Designing a nanobody against a YugN-like family protein

A histidine, next in sequence to an aspartate, stands out among the strands and loops that form the binding site on this target, a YugN-like family protein from Bacillaceae. The binder is a nanobody (VHH), with three loops, CDR1 to CDR3, carried on a framework. All structures and binding effects described here are computed, and none has been measured.

Target sequence: MRPIPDTSIVGKEGTYGDLSEVFSRFQFHLGGNWDYDHGSFDRILAEDGEATVYLRVPFDVMEGELDAPEAKVVFGTPYVIKHVAQADTTLNEEGLDSGLLNQFQKPADPDAPLDAKWVEEGRRVVEEVARTLQ

Starting nanobody: EVQLQASGGGLVQPGGSLRLSCAASGITLDDYNMSWYRQAPGKQREVVATILSGDITAYQDSVEGRFTISRDMAKNTVYLQMNSLKPEDTAVYFCNARAILNTGISYWGQGTQVTVSS

The two are predicted to dock like this:
Amino acid sequence: MRPIPDTSIVGKEGTYGDLSEVFSRFQFHLGGNWDYDHGSFDRILAEDGEATVYLRVPFDVMEGELDAPEAKVVFGTPYVIKHVAQADTTLNEEGLDSGLLNQFQKPADPDAPLDAKWVEEGRRVVEEVARTLQ
Amino acid sequence: EVQLQASGGGLVQPGGSLRLSCAASGITLDDYNMSWYRQAPGKQREVVATILSGDITAYQDSVEGRFTISRDMAKNTVYLQMNSLKPEDTAVYFCNARAILNTGISYWGQGTQVTVSS
């Protein structure tokens, strides 16, 4: 994983319902290992053979609970994850119910190399979303 | 071994002040978003204040303007300055460290009781 430092999204706030709608327009989805007090918006940046690069925009819940659209959230530091697909992806931390390839809470190989170009592509996407939130 | 040791709770009258401290060991604060949570009897634990990268802070609406989260990197310690305390602030307060680069990883401190009563 690699951080995307110095983005304008850190500390921005909004309601989960409004933010979820905005982020979905940029191909993000709620990450699979959320809880009442935190989560992330995740999207695919690139697919490269057996590897997938994800962009994750994490958030904390400051008011209410995440399963409600009225929950107030604040964004943390975005980061990119390289996930190498494995035969066993259905046995992630969420158990067998993920059914879908690539819904990891953690990288499948935490030492997997990440090209710096993905940090910059992630920055571009995050700043585009952040402009919409202004 | 990661340890978060919360202290500074106590009994205080309405309008009073307290400062909570969370001394961290086994982590570097730079790698974590640090938060204070509280839990009142019969209620779910809720976030009160968070300090993010670059000392960017966020607060629950009910405490904004009254509480201030801060950190001292040299002491590896996070603080919660609580002013203008109200009876509804009565709770057990917990320190939390959530990893910036894997937000599924977090550590909890022991709680410290804050009681606001006349």

Residues are numbered sequentially along each chain, without an antibody numbering scheme. Every replacement is in the binder, and each variant is made from and compared with the running best, initially the starting nanobody.

What happens with lysine in place of Leu101, in CDR3?

Result: Computed binding goes down sharply. Leu101 rests against target Pro3 and Tyr79, whereas the lysine variant has no reliably predicted bound position. These target rings offer a largely nonpolar surface, which probably suits leucine better than a side chain ending in a charge.

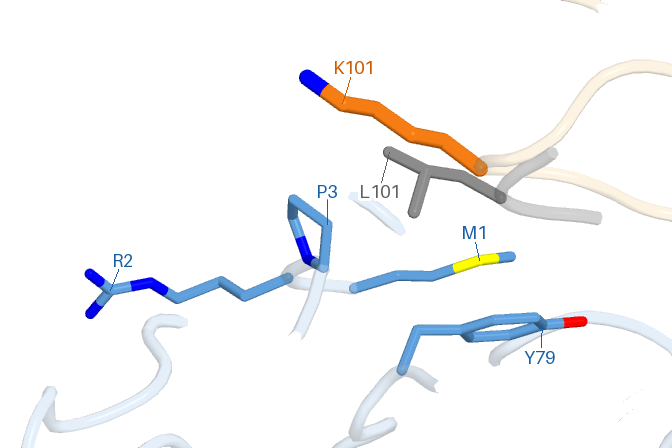
Lysine (orange) in place of Leu101 (gray), laid onto the earlier pose, with target Met1, Arg2, Pro3 and Tyr79 in blue. The close-ups each come from a single predicted structure, whose polar contacts are dashed; a bond that most other predictions lack is treated as absent in the text.

How does the binder fare with isoleucine in place of both Ala58 in CDR2 and Asn102 in CDR3?

Result: It is far less likely to bind, by the model. Ala58 lies against target Met62 and Val74, and Asn102 against target Met1. The variant cannot be placed with confidence. A branched side chain may crowd the space that alanine fills, but either replacement could be responsible.

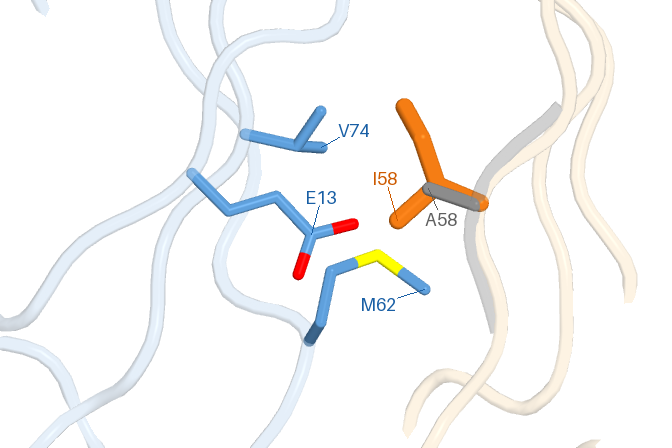
Isoleucine in place of Ala58, laid onto the earlier pose near target Glu13, Met62 and Val74.

What follows from tyrosine in place of Thr103, in CDR3?

Result: Computed binding goes up, and this variant becomes the running best. Threonine touches only target Pro58. Tyrosine keeps that contact, reaches target His38, Gly39, Ser40 and Arg56, and hydrogen-bonds to Ser40; it also makes a backbone hydrogen bond with target Tyr79. A large ring with a polar tip seems to cover surface that threonine cannot reach.

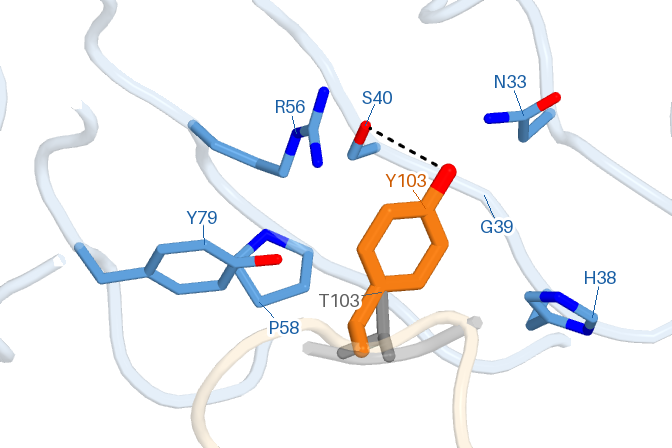
Tyrosine in place of Thr103, with target His38, Ser40, Arg56, Pro58 and Tyr79.

What is the effect of alanine in place of Leu52 in CDR2, with lysine in place of Arg98 in CDR3?

Result: The pair is expected to reduce affinity greatly. In the running best, Leu52 meets target Val10, while Arg98 forms salt bridges with target Asp37 and Asp60 and leans on target His38. No dependable complex emerges for the variant. Alanine offers less nonpolar surface, and lysine keeps the charge but lacks arginine's broad guanidinium group; either loss could matter.

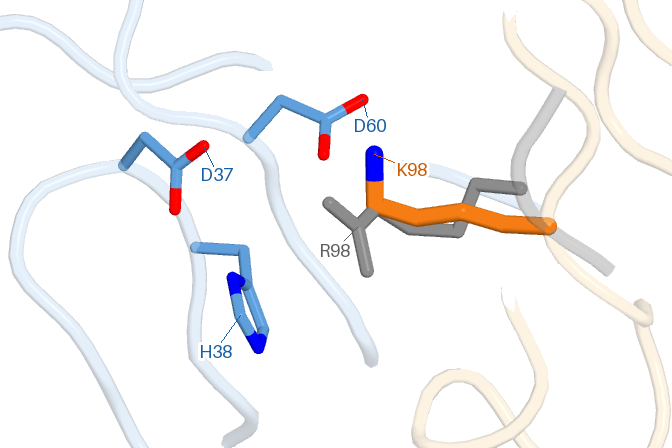
Lysine in place of Arg98, with target Asp37, His38 and Asp60.

What about serine in place of Thr50 in CDR2, together with leucine in place of Ile100 in CDR3?

Result: This variant underperforms badly in silico. Thr50 sits against target Met62 and Ile100 against target Thr77, but after the replacements the binder's placement is uncertain. Both remove a branch close to the backbone, so local shape may matter, though their effects cannot be separated.

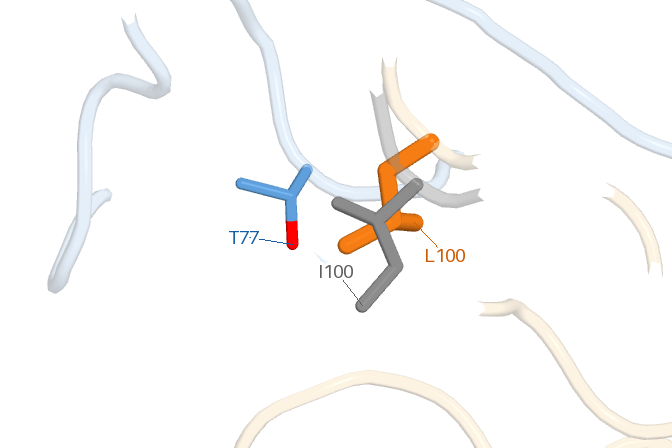
Leucine in place of Ile100, beside target Thr77.

How does arginine in place of Gly54, in CDR2, change the prediction?

Result: Computed binding goes down. Glycine has no steady contact with the target, while arginine gains a salt bridge to target Asp6, so the contacts do not explain the decline. The loop may depend on glycine's backbone freedom.

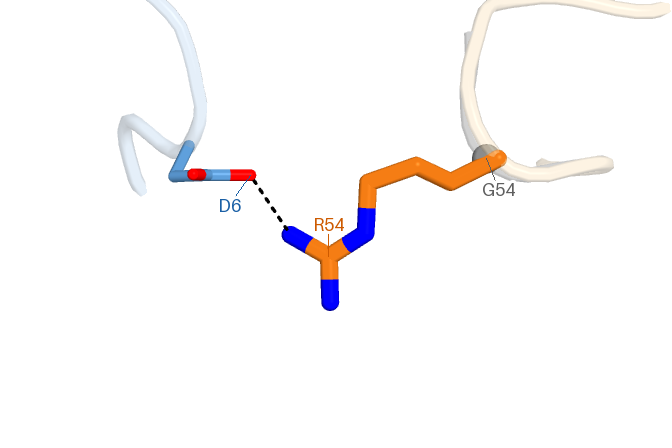
Arginine in place of Gly54, beside target Asp6.

What comes of methionine in place of Leu101 and asparagine in place of Gly104, both in CDR3?

Result: The variant is more likely to bind, by the model, and both replacements join Tyr103 in the running best. Met101 keeps leucine's contacts with target Pro3 and Tyr79, extends to target Met1 and Arg2, and adds a backbone hydrogen bond with Tyr79. Asn104 hydrogen-bonds to target His38, where glycine has no steady partner. Elsewhere, binder Arg45 loses its backbone hydrogen bond with target Tyr36, and binder Asn102 leaves target Met1. A flexible nonpolar chain and a new polar contact may both help, but neither is tested alone.

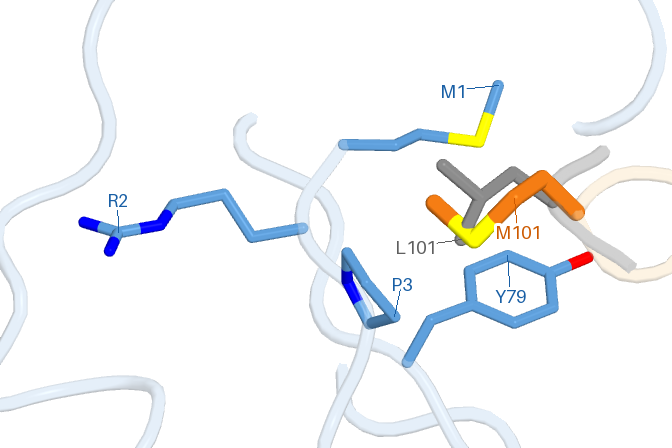
Methionine in place of Leu101, with target Met1, Arg2, Pro3 and Tyr79.

How does a variant with valine in place of Ile100 and alanine in place of Tyr103, both in CDR3, compare?

Result: It underperforms in silico. Valine preserves isoleucine's contact with target Thr77. Tyr103, which now lies against target His38, Pro58, Phe59 and Asp60, gives way to an alanine that only grazes His38. Losing the ring is the likelier cause, although valine may contribute. The backbone bond from binder Arg45 to target Tyr36 returns without making up the difference.

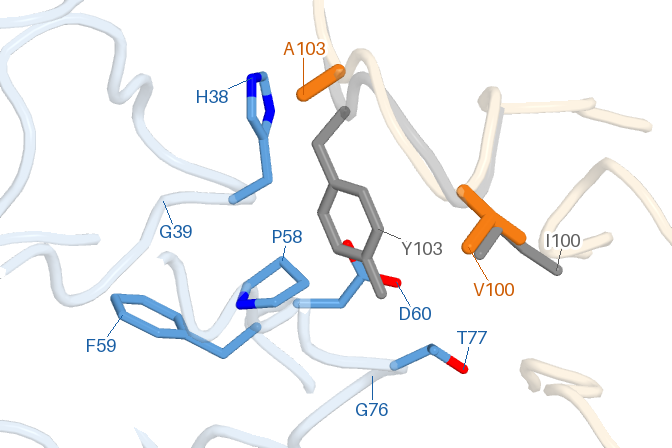
Alanine in place of Tyr103 and valine in place of Ile100, with target His38, Pro58, Phe59, Asp60 and Thr77.

What happens when CDR3 has proline in place of Tyr103 and aspartate in place of Asn104?

Result: A large drop in affinity is expected. Proline touches target Tyr79 instead of the patch that tyrosine covers. Aspartate loses asparagine's hydrogen bond to target His38 and merely brushes target Asn33 and Lys106. Hydrogen bonds from binder Ser53 to target Thr77 and from binder Met101 to target Tyr79 also disappear, though binder Arg45 regains its bond. These wider losses suggest a shifted loop, perhaps because proline restricts the backbone.

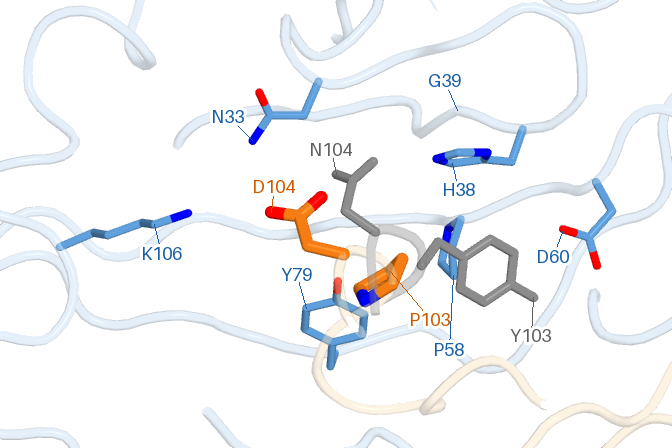
Proline in place of Tyr103 and aspartate in place of Asn104, with target Asn33, His38, Pro58, Tyr79 and Lys106.

What does the model make of glutamine in place of Arg98 and tyrosine in place of Asn102, both in CDR3?

Result: Computed binding falls steeply. Arg98 pairs with target Asp37 and Asp60, while Asn102 has only a glancing contact with target Tyr79. The variant has no trustworthy bound arrangement. Neutral glutamine cannot form salt bridges, a plausible cause, though the added tyrosine may also interfere.

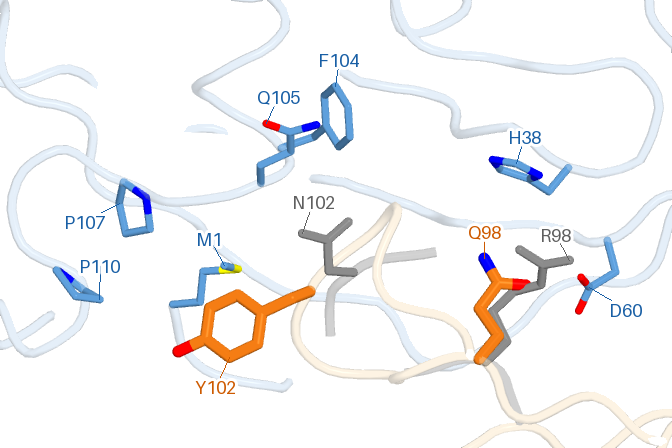
Glutamine in place of Arg98 and tyrosine in place of Asn102, laid onto the earlier pose near target Met1, His38, Asp60 and Phe104.

And asparagine in place of Arg98, on its own?

Result: By the model, this variant is much less likely to bind. Arginine engages target Asp37, Asp60 and His38, whereas asparagine leaves the complex poorly defined. This isolates position 98 and suggests that its charge, its reach or both are needed.

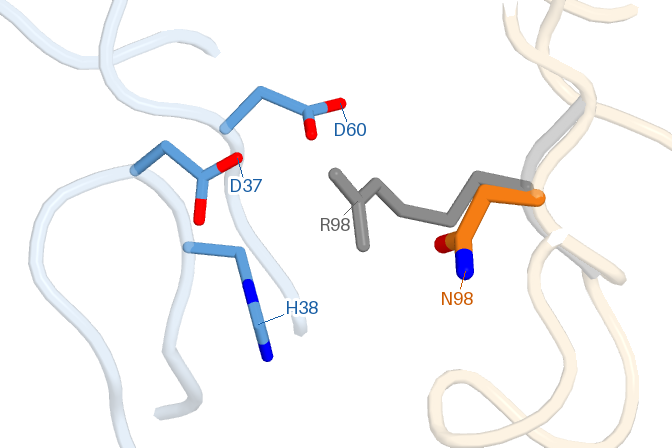
Asparagine in place of Arg98, laid onto the earlier pose near target Asp37, His38 and Asp60.

What is predicted for phenylalanine in place of both the binder's Asn33 in CDR1 and its Tyr59 in CDR2?

Result: Computed binding goes far down. Binder Asn33 scarcely reaches target Asp60, while the new ring meets target Pro58, Phe59, Asp60, Phe75 and Gly76. Binder position 59 only skims target Met62 and Lys72 either way. Binder Arg45, Asp61 and Asn102 gain contacts, but binder Leu52 leaves target Val10, and binder Ser53 and Met101 lose their hydrogen bonds to the target. The ring at 33 may win its contacts by displacing others, though the replacements are not tested separately.

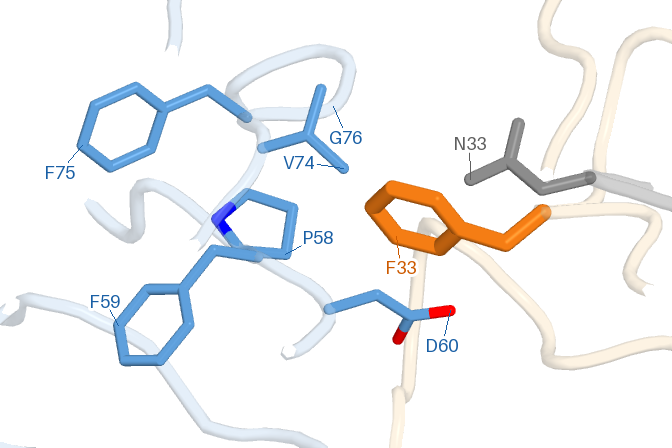
Phenylalanine in place of binder Asn33, with target Pro58, Phe59, Asp60, Phe75 and Gly76.

How about isoleucine in place of the binder's Asn33, with glycine in place of Asn102?

Result: In silico, the variant underperforms by a wide margin. The asparagines make only faint contact, with target Asp60 and Tyr79 respectively, yet the model cannot settle on a complex without them. Their contacts do not account for this; one or both may help shape the loops.

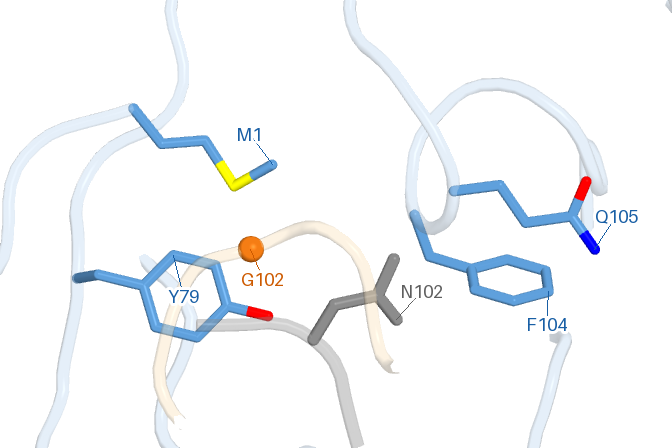
Glycine in place of Asn102, laid onto the earlier pose near target Met1, Tyr79, Phe104 and Gln105.

What does threonine in place of Arg98 do?

Result: It is expected to reduce affinity severely. No convincing placement is found for the variant. Short and uncharged, threonine presumably cannot stand in for arginine's salt bridges to target Asp37 and Asp60.

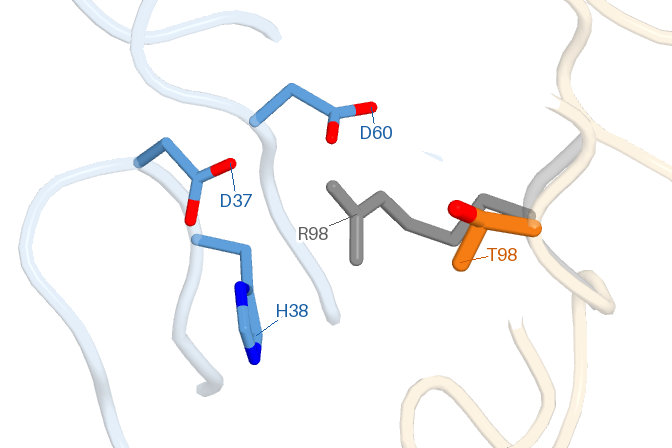
Threonine in place of Arg98, laid onto the earlier pose near target Asp37, His38 and Asp60.

What follows from tyrosine in place of Ser35 in CDR1 and aspartate in place of Ala99 in CDR3?

Result: The pair is expected to enhance affinity, and both replacements enter the running best. Ser35 has no steady target contact, but tyrosine lies against target Asp60 and hydrogen-bonds to it. Position 99 has no lasting contact before or after. In the binder's framework, Gln60 and Asp61 settle against target Glu63, while Tyr37 loses its hydrogen bond to target Asp37. Binder Ala58 and Arg98 also stop packing against target Met62 and His38, respectively. Tyrosine's longer reach to the carboxylate is a plausible benefit, but Asp99 could act indirectly.

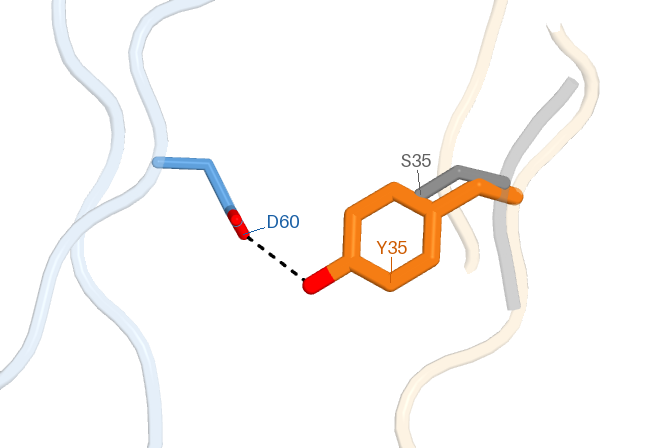
Tyrosine in place of Ser35, beside target Asp60.

How does the binder fare with serine in place of Tyr35 and aspartate in place of Asn104?

Result: Computed binding goes down. Serine gives up tyrosine's contacts with target Asp60. Aspartate keeps a hydrogen bond to target His38 and adds one to target Asn33, while binder Ala58, Arg98 and Met101 recover packing contacts. The decline despite these gains fits a useful role for Tyr35, although extra negative charge near an acidic surface may also cost something.

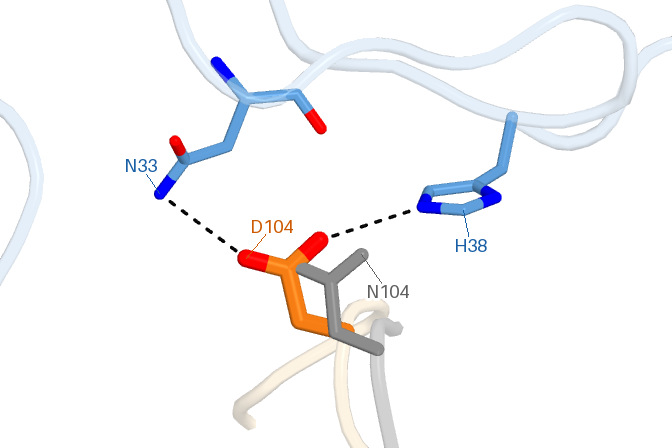
Aspartate in place of Asn104, with target Asn33 and His38.

What is the effect of tyrosine in place of Arg98?

Result: The nanobody becomes far less likely to bind, by the model. Arginine bridges target Asp37 and Asp60, while the tyrosine variant cannot be positioned reliably. Bulk and a hydroxyl group appear to be no substitute for the charged guanidinium group.

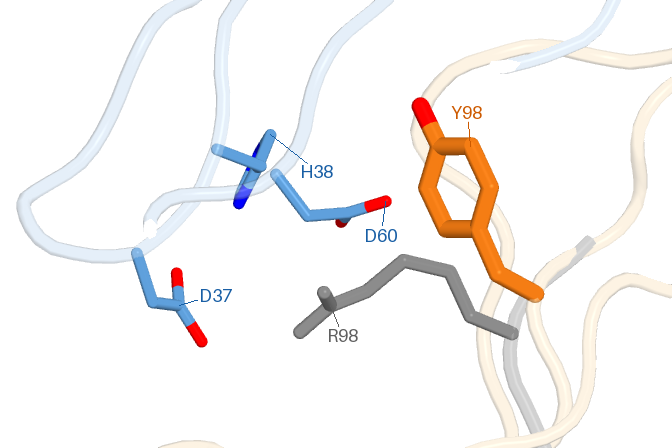
Tyrosine in place of Arg98, with target Asp37, His38 and Asp60.

The best design overall has tyrosine in place of Ser35, aspartate in place of Ala99, methionine in place of Leu101, tyrosine in place of Thr103 and asparagine in place of Gly104. It far outperforms the starting nanobody in silico, and its interface is predicted with confidence.

Final nanobody: EVQLQASGGGLVQPGGSLRLSCAASGITLDDYNMYWYRQAPGKQREVVATILSGDITAYQDSVEGRFTISRDMAKNTVYLQMNSLKPEDTAVYFCNARDIMNYNISYWGQGTQVTVSS

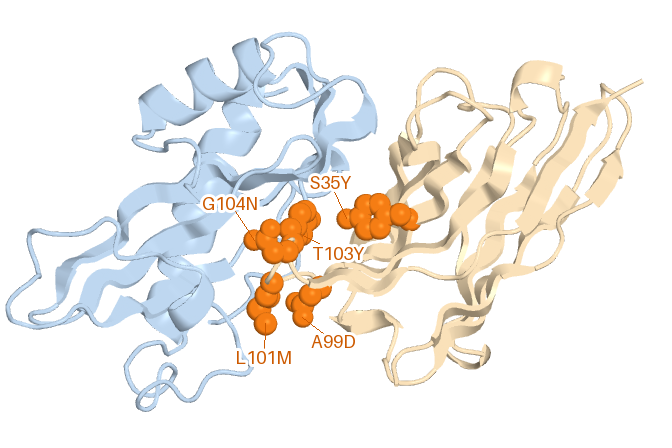
The whole final complex, with the target pale blue, the binder pale orange and side chains that differ from the start as orange spheres.

The predictions favor a binder that meets the target's acidic Asp37 and Asp60 with arginine at position 98. Asparagine, threonine and tyrosine there each cut computed binding sharply, as do paired replacements that include lysine or glutamine. They also favor tyrosine at binder position 103, spread over the target surface around His38 and Pro58. With support only from paired replacements, they favor tyrosine at 35 reaching target Asp60, nonpolar methionine at 101 against target Pro3 and Tyr79, and neutral asparagine at 104 beside target His38. Binder Asp99 has no demonstrated role of its own.

Around this core, the favored binder keeps Leu52 and Ile56 on target Val10, Val47 and Thr50 on target Met62, and a small Ala58 on target Val74, with Ser53 hydrogen-bonded to target Thr77 and Asp61 paired with target Lys72. The predictions argue against lysine at 101 and arginine at 54 and, less directly, against aspartate at 104, bulky nonpolar residues at binder position 33, and disturbing Ile100 or Asn102. An added contact is not enough in itself: the favored designs extend the interface while keeping the arginine salt bridges and most of the surrounding packing.